The target is a MarR-family DNA-binding transcriptional regulator from Thalassospira.

Target sequence: MKSEKSEFDLHRFLPFLMHHASEKVSLGFRDIYRDRYRMTRSEWRVLATLGQYGALTATEIVTHTGLHKTKVSRAVFSIEQRRWLRRAQNENDRRVHRLELTSQGQSAFQSLCEAGVAYDKKVRDFLGDADFKRLSDLLTKLNDL

Starting antibody Fv, numbered sequentially along each chain: VH: QVQLQESGPGLVKPSETLSLTCTVSGFSISFAHLHWVRQAPGKGLEWLGVIRPKLGTYYNTPFTSRLTISVDTSKNQFSLKLSSVTAADTAVYYCARQYQSYLDHWGQGTLVTVSS VL: EIVLTQSPDFQSVTPKEKVTITCRASQSVSTNLHWYQQKPDQSPKLLIKHASTLASGIPSRFSGSGSGTDFTLTINSLEAEDAATYYCQQESGSSITFGQGTKLEIK

A model of the two together, with the target as the first chain:
Amino acid sequence: MKSEKSEFDLHRFLPFLMHHASEKVSLGFRDIYRDRYRMTRSEWRVLATLGQYGALTATEIVTHTGLHKTKVSRAVFSIEQRRWLRRAQNENDRRVHRLELTSQGQSAFQSLCEAGVAYDKKVRDFLGDADFKRLSDLLTKLNDL
Amino acid sequence: QVQLQESGPGLVKPSETLSLTCTVSGFSISFAHLHWVRQAPGKGLEWLGVIRPKLGTYYNTPFTSRLTISVDTSKNQFSLKLSSVTAADTAVYYCARQYQSYLDHWGQGTLVTVSS
Amino acid sequence: EIVLTQSPDFQSVTPKEKVTITCRASQSVSTNLHWYQQKPDQSPKLLIKHASTLASGIPSRFSGSGSGTDFTLTINSLEAEDAATYYCQQESGSSITFGQGTKLEIK
Repeated sequence: MKSEKSEFDLHRFLPFLMHHASEKVSLGFRDIYRDRYRMTRSEWRVLATLGQYGALTATEIVTHTGLHKTKVSRAVFSIEQRRWLRRAQNENDRRVHRLELTSQGQSAFQSLCEAGVAYDKKVRDFLGDADFKRLSDLLTKLNDL
Repeated sequence: QVQLQESGPGLVKPSETLSLTCTVSGFSISFAHLHWVRQAPGKGLEWLGVIRPKLGTYYNTPFTSRLTISVDTSKNQFSLKLSSVTAADTAVYYCARQYQSYLDHWGQGTLVTVSS
Repeated sequence: EIVLTQSPDFQSVTPKEKVTITCRASQSVSTNLHWYQQKPDQSPKLLIKHASTLASGIPSRFSGSGSGTDFTLTINSLEAEDAATYYCQQESGSSITFGQGTKLEIK
């Protein structure tokens, strides 16, 4: 580690590195859901969030994805137009609708999950198993800053 | 490979606080929905509550005054504290991970006995 | 608050018989009703998800059906290893409810 001289270099700055690595890795998977279903990244992230957690409110989707509420609203509308999600009233608060995948939405999500497993293996093979594990552990640790 | 494992004292005195920890691996705890479920000897499954680190906690109504579920993401752990215990709190305690609307992975369970 | 009521509470069964267990919800849960098998001294194991879909690794002699409030778990040809307690489960508003359980024993 060479830190005796603390000149700032943007291209070694961790936020810059993480942003660009994240974009590069994400683009490889984006081609799959774009080509297969003509989905945007925001639509994929909303679909995957509902697929992972089951029924959620729009506010809960915003919190889980970190997307701006306008992007979530547009993605929800688009997925709903595909008939891949539906609205269900919550028994505890009838003004709040939970959003959940239909059987068609579940099928699309499952298809992309299978592609995701294959894509994740491709990344693992590129980095090697030991480095992939170390990177995953470090990224998880960074969530605690 | 997803794993959950409960740990904590097997014996707790009446009126004290039952404290358990579930250690998880194979997934991101920060994005998970994580549950405590218990089972008294010879009885059915009883849901205690869920912690969703990004969205907050929900407790089963009978436990709202005594139960605290918390998370320590740096240790990959979430915990249960149940105050003012009695013999009725003797049970096997399970931690579990939610996928969609079901619990897809469970810990092995740990018996906690409340006795003098 | 959704209550799940199973029937029967207990059933003594002969191998190779068809066994039917029911679960009734106090309100509609659509198809968001799941079944678990719990053998003595073991954790519950997911058996059927979304009313009718077998979980991974579950034998085809198990099946599930139903929607709304009335659900059925069927074991078409009971094997000795199927002696266990069975629970139905739903999730609503981030809360989970289990049925009271149905214990199957071999005659």

The structures here, like every effect on binding, come from computation rather than experiment.

The first trial is heavy-chain p.Leu55Tyr, after which predicted affinity is sharply reduced. Leu55, in CDR-H2, rests against Glu60, Thr63 and His64 on a target helix. With tyrosine the antibody has no reliable placement, perhaps because the ring is too bulky for that surface.

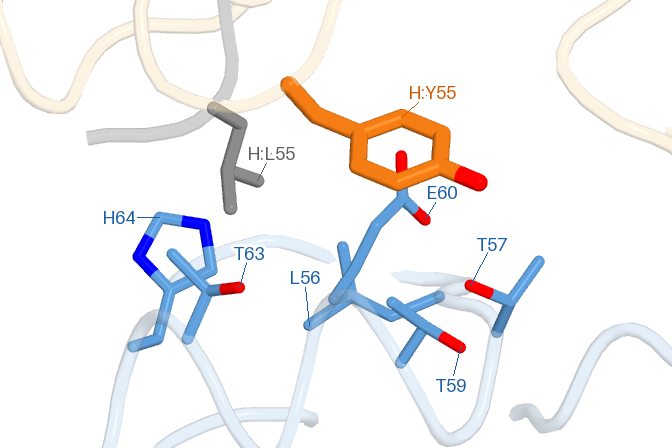
Heavy-chain p.Leu55Tyr, with the old side chain gray, the new one orange, and target residues including Glu60, Thr63 and His64 blue. Dashes in these pictures mark polar contacts in a single prediction; a bond that most other predictions lack is treated as absent in the text.

For heavy-chain p.Leu55Glu, the computed verdict is strongly detrimental. The binding mode is again uncertain, but a carboxylate here would plausibly give up leucine's nonpolar packing and be repelled by target Glu60.

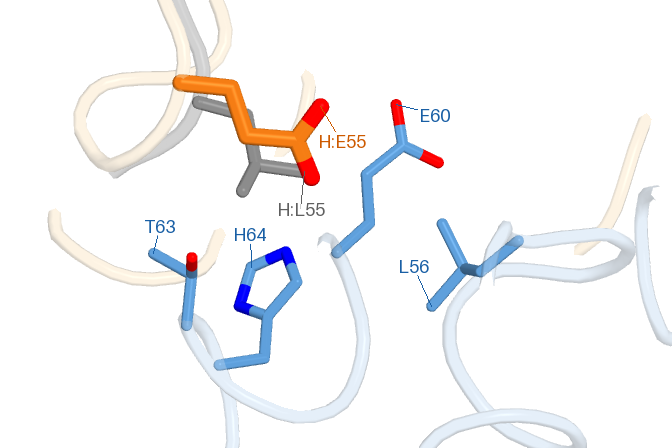
Heavy-chain p.Leu55Glu laid onto the incumbent's pose, near target Glu60, Thr63 and His64.

Where light-chain p.Ser92Thr is made, predicted affinity is preserved. This CDR-L3 serine hydrogen-bonds to Glu91 in a target loop, whereas threonine simply leans against it. The trade appears even, and the starting design remains the incumbent.

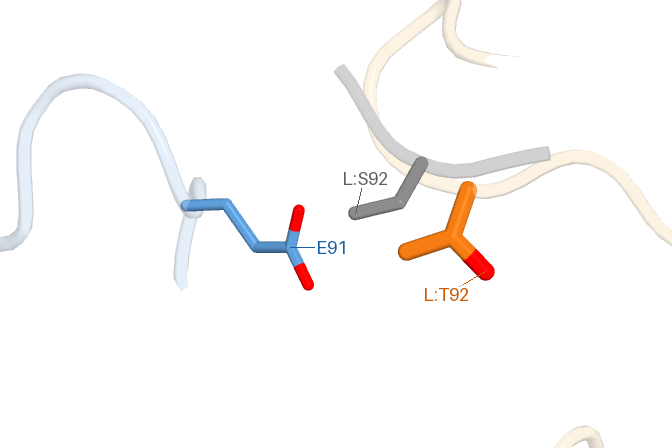
Light-chain p.Ser92Thr beside target Glu91.

As for heavy-chain p.Ser28Arg with light-chain p.Ser92Met, the variant is predicted to bind much like the incumbent. In CDR-H1, Ser28 only grazes target Asn143, while arginine lies against target Thr140 and forms a salt bridge with Asp144. On the light chain, methionine loses the bond to target Glu91 and finds no lasting partner, while Ser30 gains a hydrogen bond to target Arg86. Gains and losses may cancel, or each may matter little. Neither edit is kept.

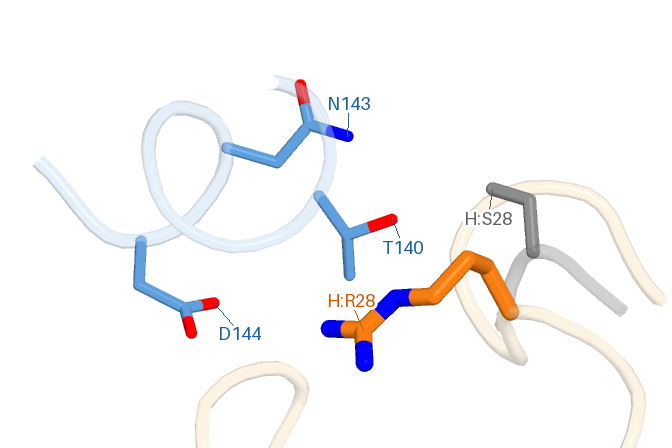
Heavy-chain p.Ser28Arg with target Thr140, Asn143 and Asp144.

Modelled affinity after heavy-chain p.Leu55Lys is greatly reduced. One might expect lysine to pair with target Glu60, but no convincing complex emerges. Since both charges fail, leucine's nonpolar fit against the helix is probably what counts.

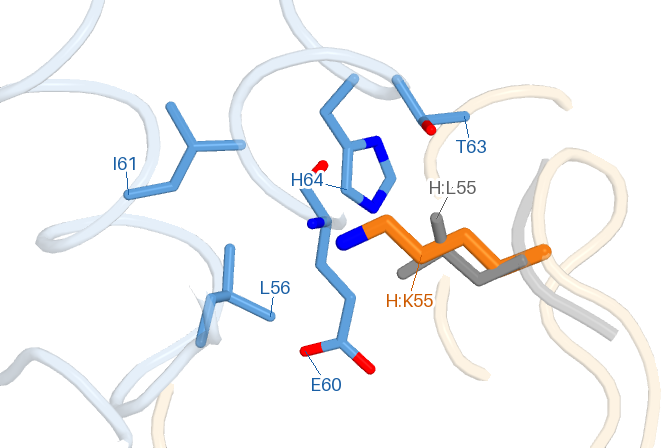
Heavy-chain p.Leu55Lys superimposed on the incumbent's pose, near target Glu60, Thr63 and His64.

The prediction for heavy-chain p.His33Ser is strongly detrimental. The CDR-H1 histidine sits against target Tyr53 and hydrogen-bonds to target His64. Serine is probably too short to do either, though the variant's pose is too uncertain to show this.

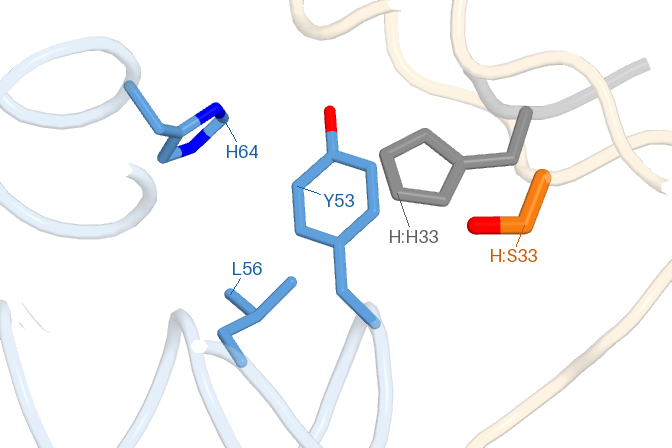
Heavy-chain p.His33Ser with target Tyr53, Leu56 and His64.

When heavy-chain p.Lys54Ser and p.Leu55Ser are made together, predicted affinity falls steeply. In the incumbent both side chains touch target His64, and the leucine also covers target Glu60 and Thr63. With two small polar residues there is no dependable pose. Losing leucine could be explanation enough, but this trial cannot separate the edits.

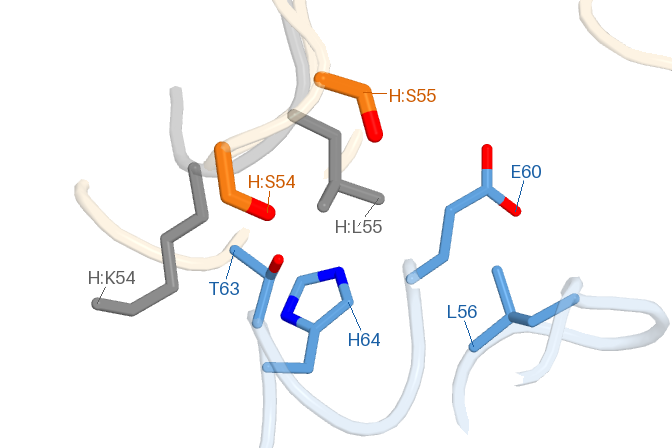
Heavy-chain p.Lys54Ser and p.Leu55Ser laid onto the incumbent's pose, beside target Glu60, Thr63 and His64.

With heavy-chain p.His33Tyr, the antibody is predicted to bind more tightly. Tyrosine retains the contact with target Tyr53 and the hydrogen bond to His64, and now packs against that histidine too. The larger ring seems to fill the site better while still offering a polar group. Elsewhere, heavy-chain Lys54 leaves target His64, and light-chain Ser30 bonds to target Arg86, as it did earlier without net benefit. This variant becomes the incumbent.

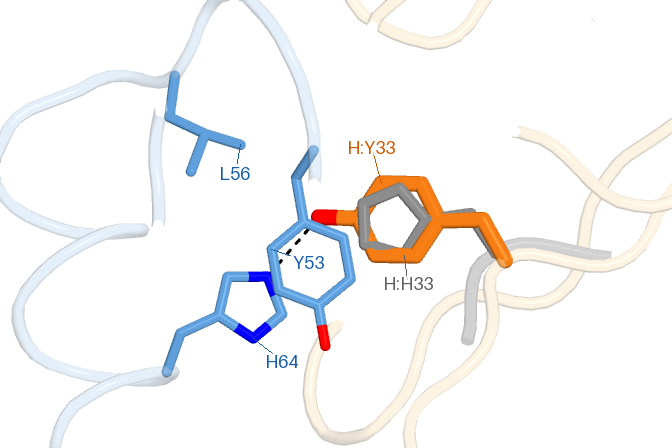
Heavy-chain p.His33Tyr with target Tyr53, Leu56 and His64.

After heavy-chain p.Tyr99Leu with light-chain p.Gly93Pro, computed affinity is reduced. The CDR-H3 tyrosine lies against target Gln52, which leucine hardly reaches. Proline in CDR-L3 meets target Ala55 and Arg98, where glycine only brushed the arginine.

Hydrogen bonds also rearrange. Heavy-chain Gln100 loses its bond to the target Gly51 backbone, gaining one to target Gln110 and a contact with Phe109, while heavy-chain Gln98 picks up the target Tyr53 backbone. The bonds from heavy-chain Thr73 to target Asp144 and from light-chain Asn32 to target Glu100 disappear. Either edit could be responsible, and both are dropped.

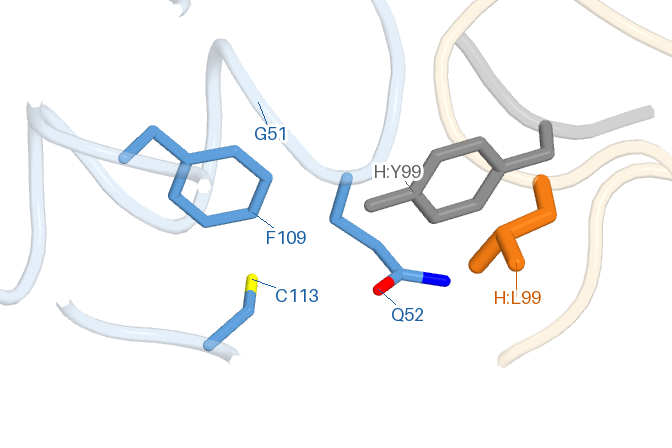
Heavy-chain p.Tyr99Leu with target Gly51, Gln52, Phe109 and Cys113.

For light-chain p.Glu91Leu with p.Ser94Thr, the computed verdict is beneficial. The contacts do not explain why. Leucine gives up the glutamate's salt bridge to target Arg98 and makes no persistent contact, while threonine just skims that arginine, where serine had no stable partner. The bond from light-chain Asn32 to target Glu100 is lost as well. Both CDR-L3 edits enter the incumbent, and neither can be credited alone.

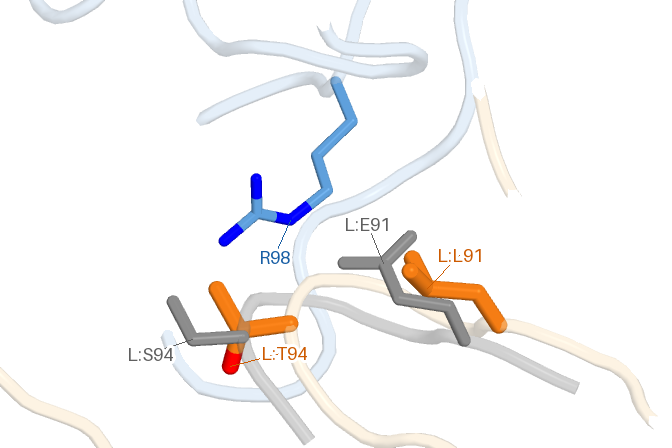
Light-chain p.Glu91Leu and p.Ser94Thr near target Arg98.

Where heavy-chain p.Ser30His is made, predicted affinity climbs. The CDR-H1 serine scarcely reaches target Asp144. Histidine settles against Thr140, Asn143 and Asp144 on that target helix and hydrogen-bonds to the aspartate, so its reach and polar ring probably account for the gain. Light-chain Asn32 also recovers its bond to target Glu100. The edit is carried forward.

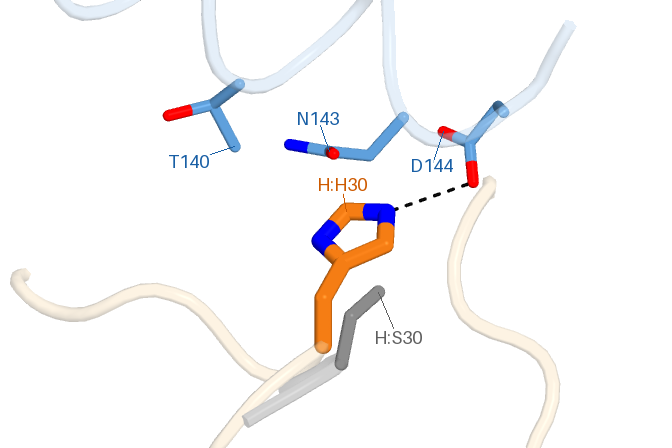
Heavy-chain p.Ser30His with target Thr140, Asn143 and Asp144.

As for heavy-chain p.Lys54Leu with p.Gln100Asn, the variant is expected to bind about as well as the incumbent. Leucine rests on target Thr63, as the lysine now does. In CDR-H3, the shorter asparagine loses the hydrogen bond to target Gln106 but keeps those to the target backbone at Gly51 and Gln52. The lysine's charge and the Gln106 bond thus look dispensable, at least in combination. The incumbent stays.

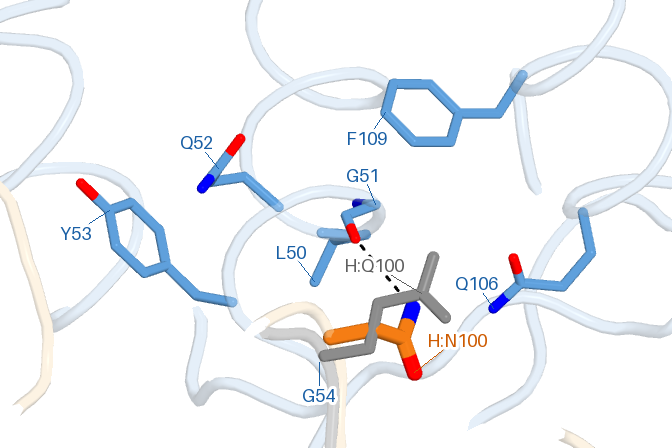
Heavy-chain p.Gln100Asn among target residues including Gly51, Gln52 and Gln106.

Predicted affinity after heavy-chain p.Gln100Thr is reduced. Threonine keeps only the main-chain hydrogen bond with target Gln52, losing those to Gly51 and Gln106. Comparison with asparagine suggests that the Gly51 bond is the important one. Heavy-chain Arg52 no longer sits close to the like charge of target Arg98, but any relief is apparently insufficient.

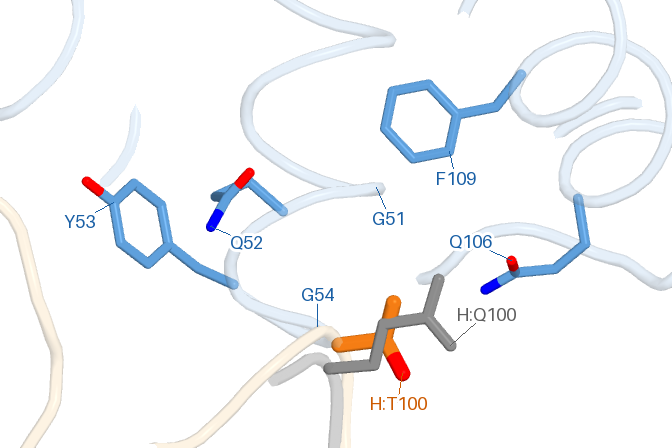
Heavy-chain p.Gln100Thr among target residues including Gly51, Gln52 and Gln106.

The modelled verdict on heavy-chain p.Leu55Pro is strongly detrimental. Proline holds none of leucine's contacts with target Glu60, Thr63 and His64, and its constrained backbone may also distort CDR-H2. Being nonpolar does not seem sufficient without leucine's shape and reach.

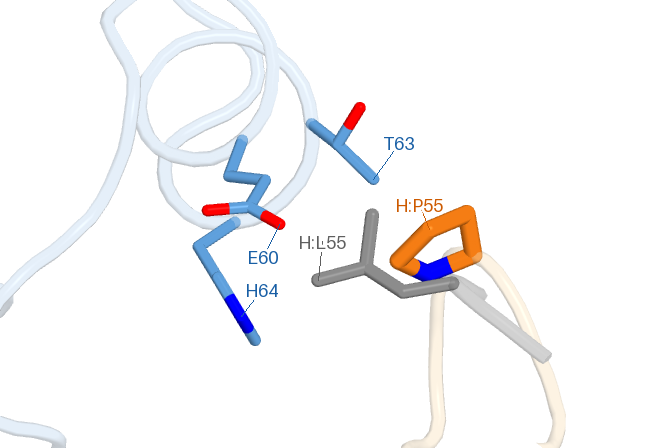
Heavy-chain p.Leu55Pro with target Glu60, Thr63 and His64.

When light-chain p.Gly93Asp is made, predicted affinity is preserved. Glycine only brushes target Glu91 and Arg98. Aspartate packs against target Asn90 and Glu91, hydrogen-bonding to the former and to the backbone of the latter. It also brings its charge close to that glutamate, which may offset the new bonds. The edit is not kept.

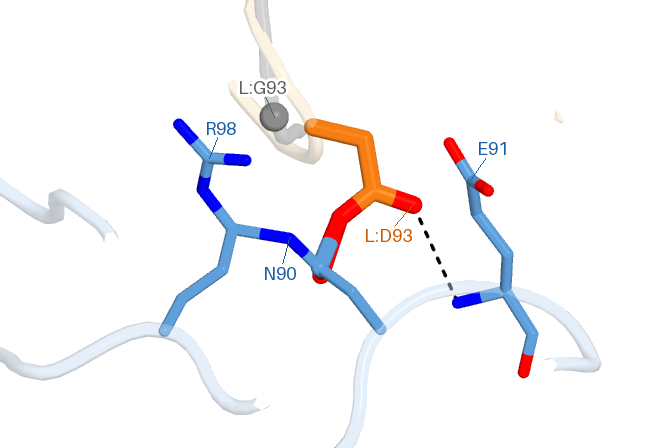
Light-chain p.Gly93Asp with target Asn90, Glu91 and Arg98.

The best design combines heavy-chain p.Ser30His and p.His33Tyr with light-chain p.Glu91Leu and p.Ser94Thr. It is predicted to bind far better than the starting antibody, and its interface is modelled with confidence.

Final sequence: VH: QVQLQESGPGLVKPSETLSLTCTVSGFSIHFAYLHWVRQAPGKGLEWLGVIRPKLGTYYNTPFTSRLTISVDTSKNQFSLKLSSVTAADTAVYYCARQYQSYLDHWGQGTLVTVSS VL: EIVLTQSPDFQSVTPKEKVTITCRASQSVSTNLHWYQQKPDQSPKLLIKHASTLASGIPSRFSGSGSGTDFTLTINSLEAEDAATYYCQQLSGTSITFGQGTKLEIK

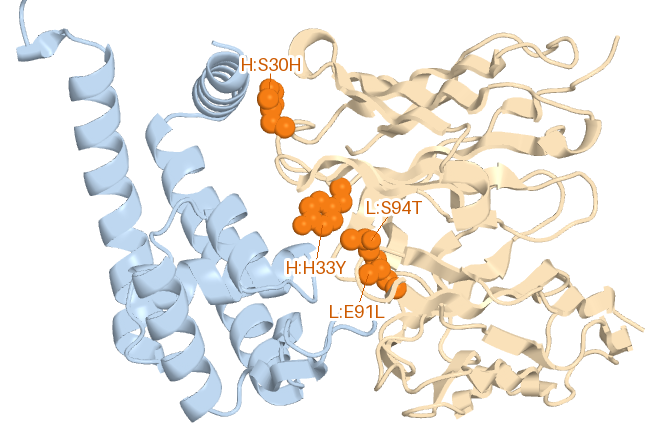
The whole final complex, with the target pale blue, the antibody pale orange and the changed side chains as orange spheres.

Against this target, the predictions favor an interface carried mainly by the heavy chain. On that chain they favor leucine at 55 against target Glu60, Thr63 and His64; tyrosine at 33, a hydrogen-bonding ring against target Tyr53 and His64; and histidine at 30, reaching the helix around target Asp144. Heavy-chain position 100 appears to need an amide that reaches the target Gly51 backbone, and heavy-chain Tyr99 is probably worth keeping against target Gln52, though that evidence comes from paired edits. On the light chain, Leu91 and Thr94 are favored together for reasons that remain unclear, and position 92 tolerates change.

The predictions argue against tyrosine, charged residues, proline and probably serine at heavy-chain 55, and against shrinking heavy-chain 33 to serine or 100 to threonine. Extra contacts alone, such as those of an aspartate placed beside target Glu91, need not improve predicted binding.